# Mutating a minibinder against a BlaI/MecI/CopY family regulator

The target is a BlaI/MecI/CopY family transcriptional regulator from Actinomycetes.

Target sequence: MEGEVLAALWGTGRALTPAQIQAEIGGLAYNTVHTILKRLYDKGLVLRDVDGRRGAYRPAKDAAQLTAEAMRAALDRCPDPAAALRRFVTGLTADEE

Starting binder: SIVESAIALIRRVIDALEAARGASPAEQARIFDDGVAEIFFTVEDREAASDDPGAPRTSFTIEDILVDGVEAVERGEDPLPVARSILRALERLA

Co-folded model of the target and the binder:
């Protein structure tokens, strides 16, 4: 669910209120959107209200930045990160490059 | 004030939960959830209408208190004591 909230924020390109996030995702209770936003805020993944609409949230990191951080974390757990990275790079398609 | 509005609304939630002591756990959770959703909405609406530069901080603090309560009920805590804890926390803000 946290990933879906972040994806909604990245996809719209602007800060969204909890009501707007609920409408974008669908299928989430209003209070659940608030709990997810609190968890993301506590993790430093969203910021609140910088665009003049009070109560709106935006992502603290762009999608590429967050992805790169997750990849770094995976490599840090890996016994041979160089080998893992070589296999990742070798497997890229033309579209991914 | 935004805090006084939230206090009035959580008291109504407490009253409804007390009246519903014989209801199923699912019905009690629904009463709590619906009441808290109204408080979130009211706080956001009052913040949007306010000229007070402190309103966003006040609203965020209230919403943080509400979220803690929502999470407690989601973990299976009894809604009535949770609602009473929310009231006490809001009264400290007033």
């Amino acid at each position: 669910m946290e990933g879906e909230v972040l994806a909604a924020l990245w996809g719209t390109g602007r800060a969204l209120t909890p009501a707007q996030i609920q409408a974008e995702i669908g299928g989430l209770a209003y209070n659940t959107v608030h709990t997810i936003l609190k968890r993301l805020y506590d993790k430093g993944l969203v910021l609140r209200d910088v665009d003049g609409r009070r109560g709106a949230y935006r992502p603290a990191k762009d999608a590429a930045q967050l992805t790169a951080e997750a990849m770094r974390a995976a490599l840090d757990r890996c016994p041979d990160p160089a080998a893992a990275l070589r296999r990742f790079v070798t497997g890229l398609t033309a579209d991914e490059e | 004030s935004i805090v006084e509005s939230a206090i009035a609304l959580i008291r109504r939630v407490i009253d409804a939960l007390e009246a519903a002591r014989g209801a199923s756990p699912a019905e009690q959770a629904r009463i709590f959830d619906d009441g808290v959703a109204e408080i979130f909405f009211t706080v956001e609406d009052r913040e949007a209408a306010s000229d007070d530069p402190g309103a966003p901080r006040t609203s965020f603090t209230i919403e943080d208190i509400l979220v803690d309560g929502v999470e407690a009920v989601e973990r299976g805590e009894d809604p009535l004591p949770v609602a009473r804890s929310i009231l006490r926390a809001l009264e400290r803000l007033a």

Every structure here is modeled, and every verdict on binding is a prediction from those models rather than a measurement.

## 1. F41R/R57G

F41R/R57G scores above the starting design and becomes the baseline. In binder helix 2, Phe41 only grazes the target's Tyr30, whereas Arg41 packs against it, plausibly because a long, flexible side chain reaches the ring more easily. Binder position 57 has no stable contact either way. The binder's Phe60 also trades target Tyr41 for Val50, Gly55 and Tyr57, while two salt bridges to target Arg48 disappear. Neither mutation can be credited alone.

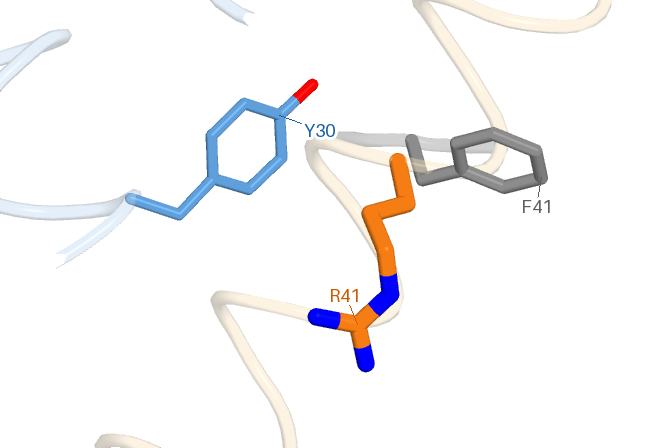
F41R beside target Tyr30, with the old side chain in gray, the new one in orange and target residues in blue. Throughout, dashed lines are the polar contacts of just the one model drawn; the text follows the consensus of the predictions, so the two can differ.

## 2. E63W

E63W scores below the baseline and is dropped. Glu63, in binder helix 3, rests against target His34. Trp63 hydrogen bonds to that histidine and spreads over the target's Leu37, Lys38, Tyr41, Arg48 and Tyr57. However, binder Phe60 loses its newly gained packing, which suggests that the two rings compete for space in this arrangement.

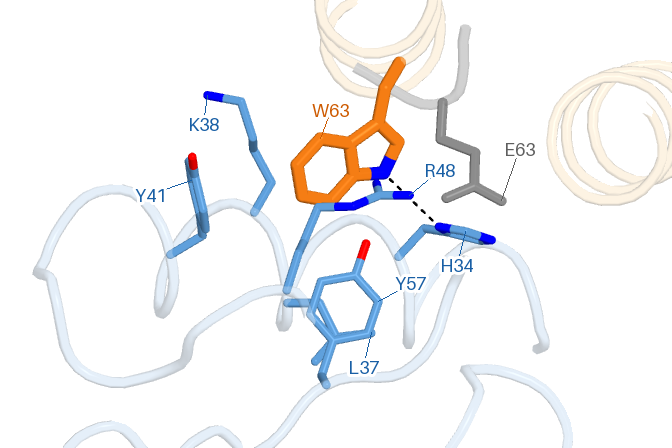
E63W with target His34, Leu37, Lys38, Tyr41, Arg48 and Tyr57.

## 3. E47R

With E47R, the design scores above the baseline and replaces it. Glu47 in binder helix 2 leans on target Arg54, while Arg47 lies against Arg53 and Gly55 of the same loop. Binder Ser50 gains a backbone hydrogen bond to Arg53. Adding positive charge beside an arginine-rich loop looks unpromising, so the benefit probably comes from reach and fit.

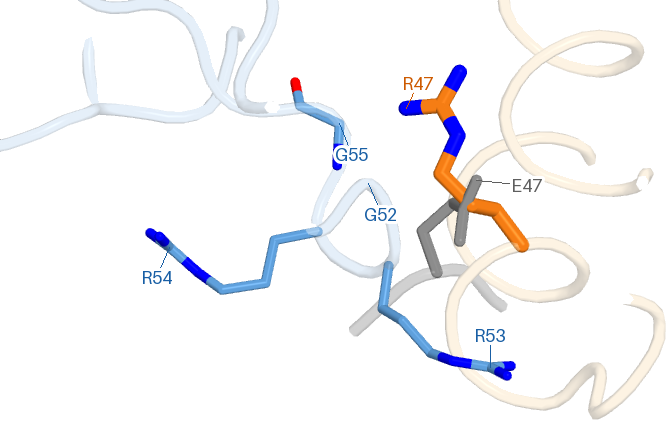
E47R beside the target loop from Gly52 to Gly55.

## 4. A37D/V70E

A37D/V70E scores about level with the baseline and is not kept. Binder Ala37 makes a backbone hydrogen bond to target Asn31, but Asp37 only brushes that area. In helix 3, binder Val70 packs on the target's Asn31 and Thr35, whereas Glu70 gives up Thr35 and hydrogen bonds to Asn31. Binder Asp68 gains a salt bridge to target Lys38, so gains and losses may cancel.

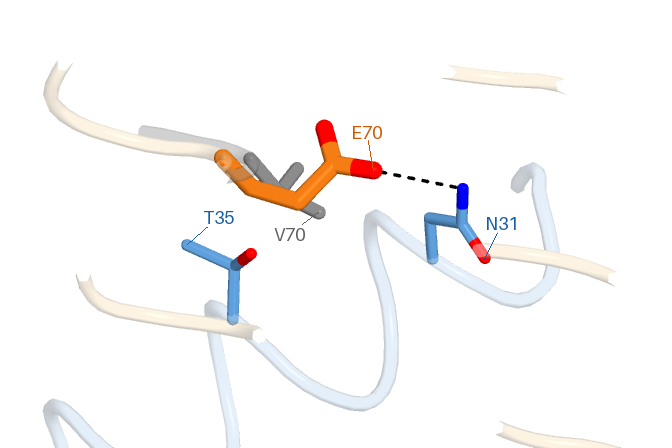
V70E with target Asn31 and Thr35.

## 5. R47H/F60E

The R47H/F60E variant scores below the baseline and is discarded. Binder His47 exchanges the arginine's contacts for a hydrogen bond to target Asp49 and packing on Asp49 and Arg54. In helix 3, Glu60 hardly reaches the target, where Phe60 covers Arg48, Gly55 and Tyr57. The pose shifts and binder Ser50 loses its hydrogen bond. Removing the ring is a plausible cause, though the effects are not separated.

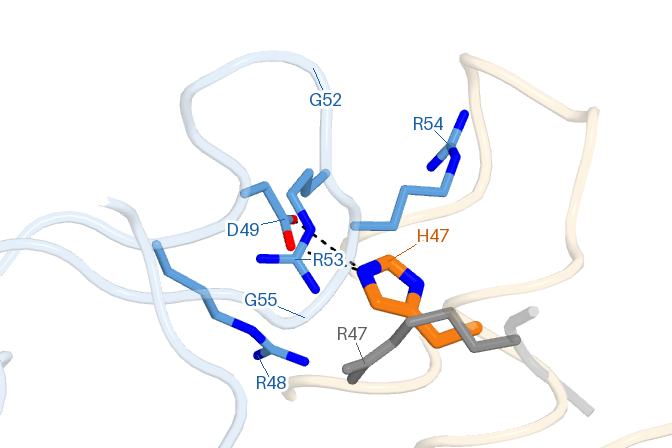
R47H with target Arg48, Asp49 and Gly52 through Gly55.

## 6. F60Y

F60Y scores roughly even with the baseline, so Phe60 stays. The binder's Tyr60 preserves the ring's packing, adds target Val50 and hydrogen bonds to the backbone of target Asp49 and Ala56. Those bonds may only repay the cost of taking a hydroxyl out of water.

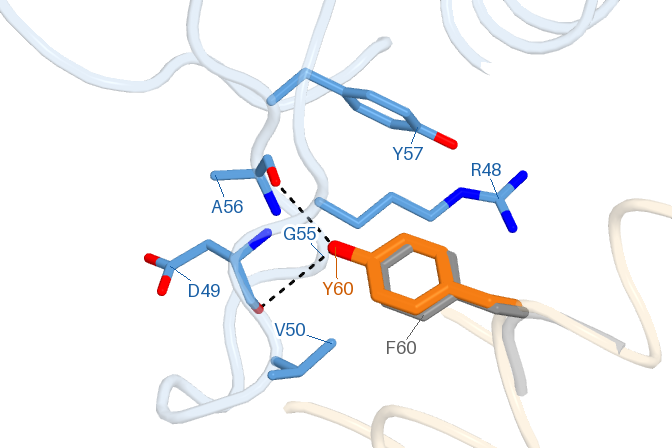
F60Y among target Arg48, Asp49, Val50, Gly55, Ala56 and Tyr57.

## 7. F40I/E63W/E71Q

F40I/E63W/E71Q scores far below the baseline and is rejected. Phe40, in binder helix 2, spans the target's Tyr30, Asn31 and His34, but the smaller Ile40 misses Asn31. Binder Trp63 hydrogen bonds to His34 and touches target Lys38. In helix 3, neutral Gln71 loses Glu71's salt bridge to target Arg39. Binder Arg47 also leaves its loop contacts and sits near the like-charged target Arg48, so several losses probably add up.

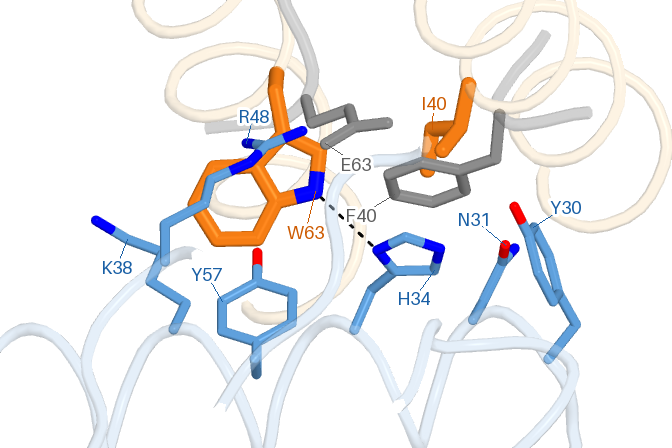
F40I and E63W with target Tyr30, Asn31, His34, Lys38, Arg48 and Tyr57.

## 8. F40R/E44W/V67D

F40R/E44W/V67D lands far below the baseline and is abandoned. The model cannot place this binder reliably, so there are no new contacts to read. In the baseline, binder Glu44 makes only glancing contact, but Phe40 and Val67 both lie on the target helix, with Val67 against His34, Thr35 and Lys38. Charging both hydrophobic positions likely disrupts that packing.

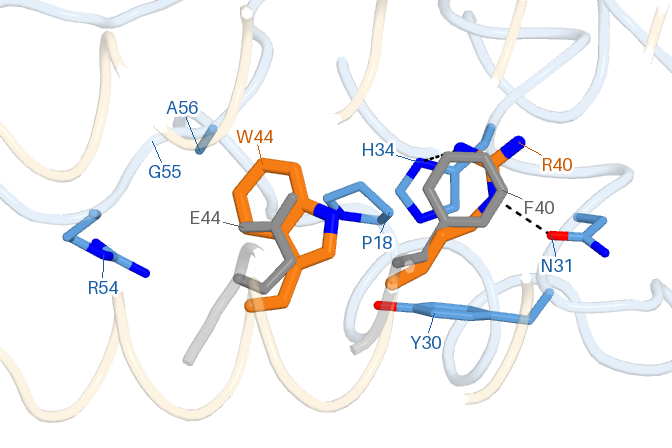
F40R and E44W with target Pro18, Tyr30, Asn31, His34 and Arg54 through Ala56.

## 9. F40L/D64E

F40L/D64E scores below the baseline, which stands. Binder Leu40 keeps target Tyr30 and His34 and adds a backbone hydrogen bond to Tyr30, but like isoleucine it misses Asn31. In binder helix 3, Glu64 retains Asp64's salt bridge to target Arg48 while its packing moves from Lys38 to Arg48. Binder Arg47 and Ser50 lose hold of target Arg53. Even conservative swaps seem able to loosen contacts some distance away.

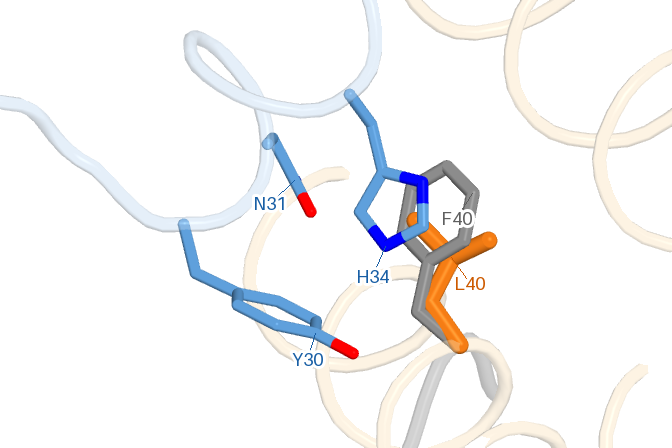
F40L against target Tyr30, Asn31 and His34.

## 10. A37Y/E44W

A37Y/E44W scores on a par with the baseline and is not adopted. Binder Tyr37 packs on target Tyr30 in place of alanine's backbone bond to Asn31. Trp44 reaches much more than Glu44, covering the target's Pro18, His34 and Gly55 and hydrogen bonding to the Gly55 backbone. Binder Val70, however, lifts off Asn31 and Thr35, which may offset the added surface.

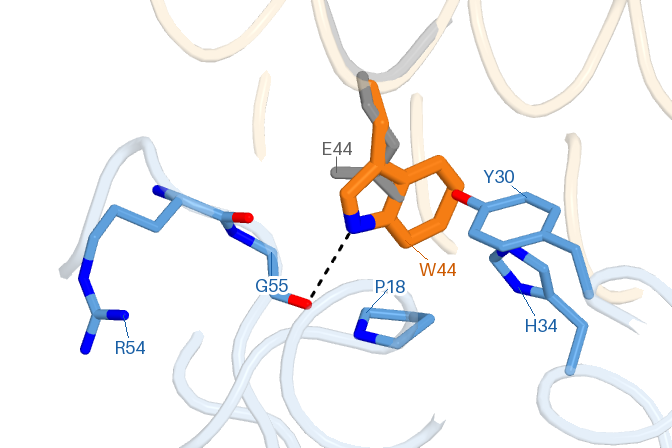
E44W with target Pro18, Tyr30, His34, Arg54 and Gly55.

## 11. S50A/E71K

The S50A/E71K pair scores below the baseline and is set aside. In the binder's loop, Ala50 lacks the backbone hydrogen bond that Ser50 makes to target Arg53. Binder Lys71 still touches target Thr35, but it cannot replace Glu71's salt bridge and puts a positive charge near target Arg39. Either loss could account for the drop.

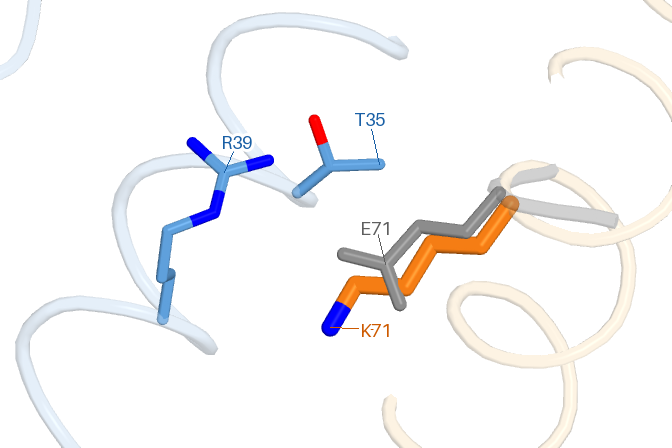
E71K with target Thr35 and Arg39.

## 12. A37H/A48W

A37H/A48W comes in below the baseline and is not retained. Binder His37 trades the backbone bond to target Asn31 for packing on Tyr30. In helix 2, Ala48 only skims target Arg53, whereas Trp48 covers Arg53 through Gly55 and makes a backbone hydrogen bond to Arg53. Binder Arg47 and Ser50 both lose that residue, so the tryptophan may simply displace useful contacts.

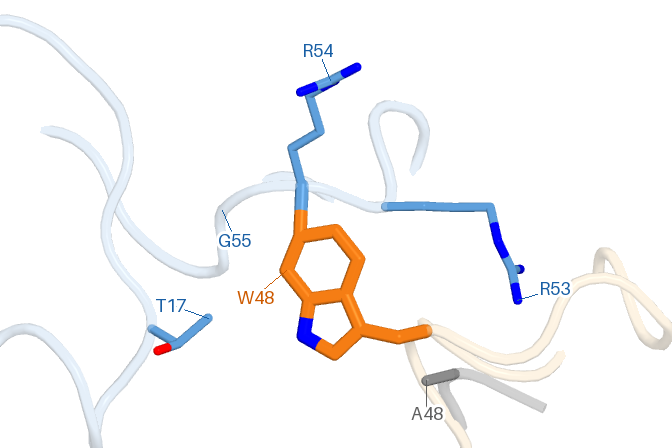
A48W with target Thr17, Arg53, Arg54 and Gly55.

## 13. F40T/V67T/V70I

F40T/V67T/V70I scores far below the baseline and goes no further. Each binder position gives up part of the target helix: Thr40 loses Asn31, Thr67 loses His34, and Ile70 loses Thr35. Threonine is more polar than either residue it replaces and much smaller than phenylalanine, so thinner hydrophobic packing is a reasonable explanation.

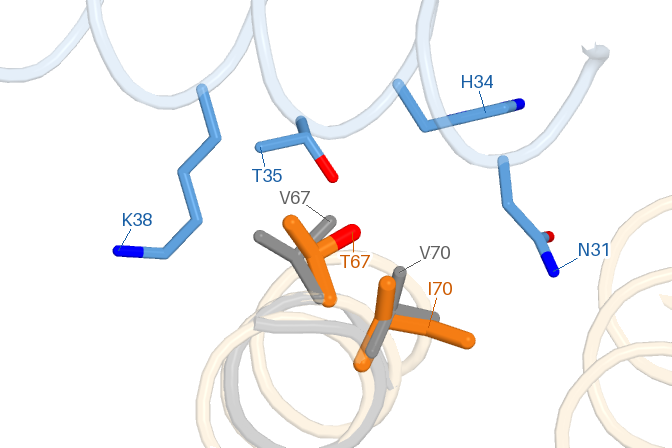
V67T and V70I with target Asn31, His34, Thr35 and Lys38.

## 14. F60Y/E63W/V67I

F60Y/E63W/V67I scores above the baseline, and all three mutations are carried forward. Binder Tyr60 again hydrogen bonds to the backbone of target Asp49 and Ala56, and Ile67 keeps valine's partners with a slightly larger side chain. Trp63 now packs on the target's Pro18, His34 and Gly55, away from the Arg48 and Tyr57 patch it takes in variant 2. Binder Asp45 gains a salt bridge to target Arg54.

F60Y alone is neutral and E63W alone is harmful, while V67I is never tested alone. The combination may work because both rings find room.

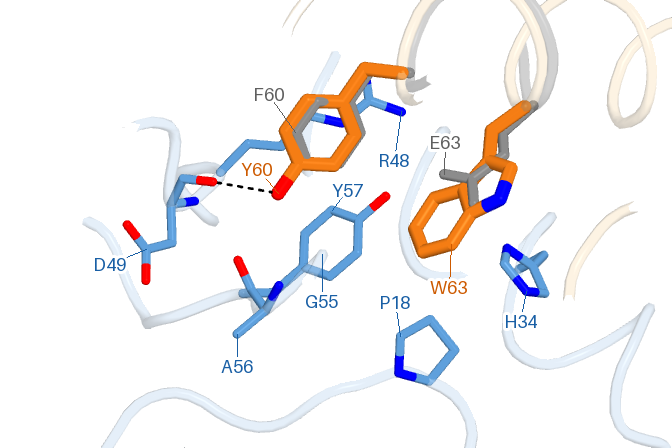
F60Y and E63W with target Pro18, His34, Arg48, Asp49 and Gly55 through Tyr57.

## 15. R41V/I67Y/E74S

R41V/I67Y/E74S falls far below the new baseline and is dropped. Binder Val41 still packs on target Tyr30, and Ser74 gives up only Glu74's faint contacts. Binder Tyr67 keeps target Thr35 and Lys38 but loses Ile67's contact with His34, perhaps because the ring fits poorly there. These modest changes do not fully explain so large a fall.

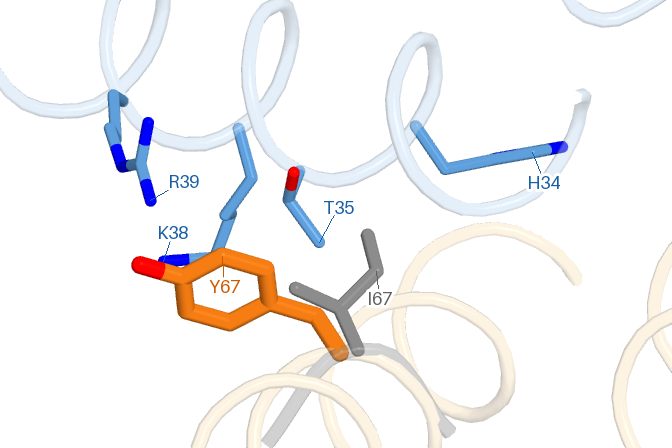
I67Y with target His34, Thr35, Lys38 and Arg39.

## 16. D33Y/E44L

D33Y/E44L scores far below the baseline and is rejected. No dependable binding pose emerges. In the baseline's helix 2, Asp33 makes a backbone hydrogen bond to target Asn31, while Glu44 now packs on target Arg54 and hydrogen bonds to the Gly55 backbone. Leucine's side chain cannot make that bond, and tyrosine may crowd the Asn31 area, but the cause is uncertain.

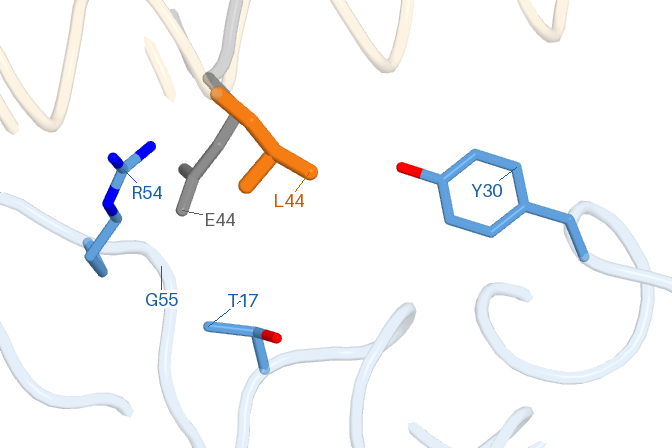
E44L, with the variant laid onto the earlier design's pose, beside target Thr17, Tyr30, Arg54 and Gly55.

## What this target wants from a binder

The best design is variant 14, carrying F41R/E47R/R57G/F60Y/E63W/V67I. It scores far above the start, with a confidently predicted interface.

Final binder: SIVESAIALIRRVIDALEAARGASPAEQARIFDDGVAEIFRTVEDRRAASDDPGAPGTSYTIWDILIDGVEAVERGEDPLPVARSILRALERLA

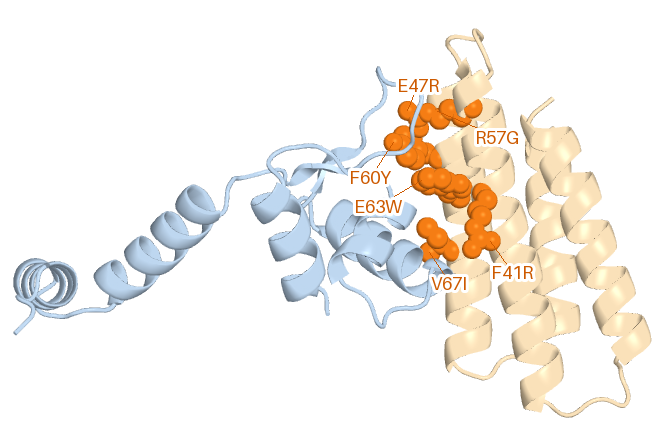
The final complex, with the target in pale blue, the binder in pale orange and side chains that differ from the start as orange spheres.

Along the target helix from Tyr30 to Arg39, the predictions favor hydrophobic cover: phenylalanine at binder position 40, valine or isoleucine at 67, and valine at 70, with Arg41 against Tyr30. Every variant replacing Phe40, or putting a polar or aromatic residue at 67, scores lower, although each includes other mutations.

At the target's strand and loop from Arg48 to Tyr57, they favor an aromatic ring at binder position 60 and arginine at 47, with Glu44 and Ser50 supplying hydrogen bonds. Tryptophan at 63 is favored only alongside Tyr60 and Ile67. Binder acids at 45, 64 and 71 pair with the target's Arg54, Arg48 and Arg39, respectively.

The predictions argue against charging the hydrophobic positions 40 and 67, removing the acid at 71, or adding bulk that displaces a neighbor's contacts.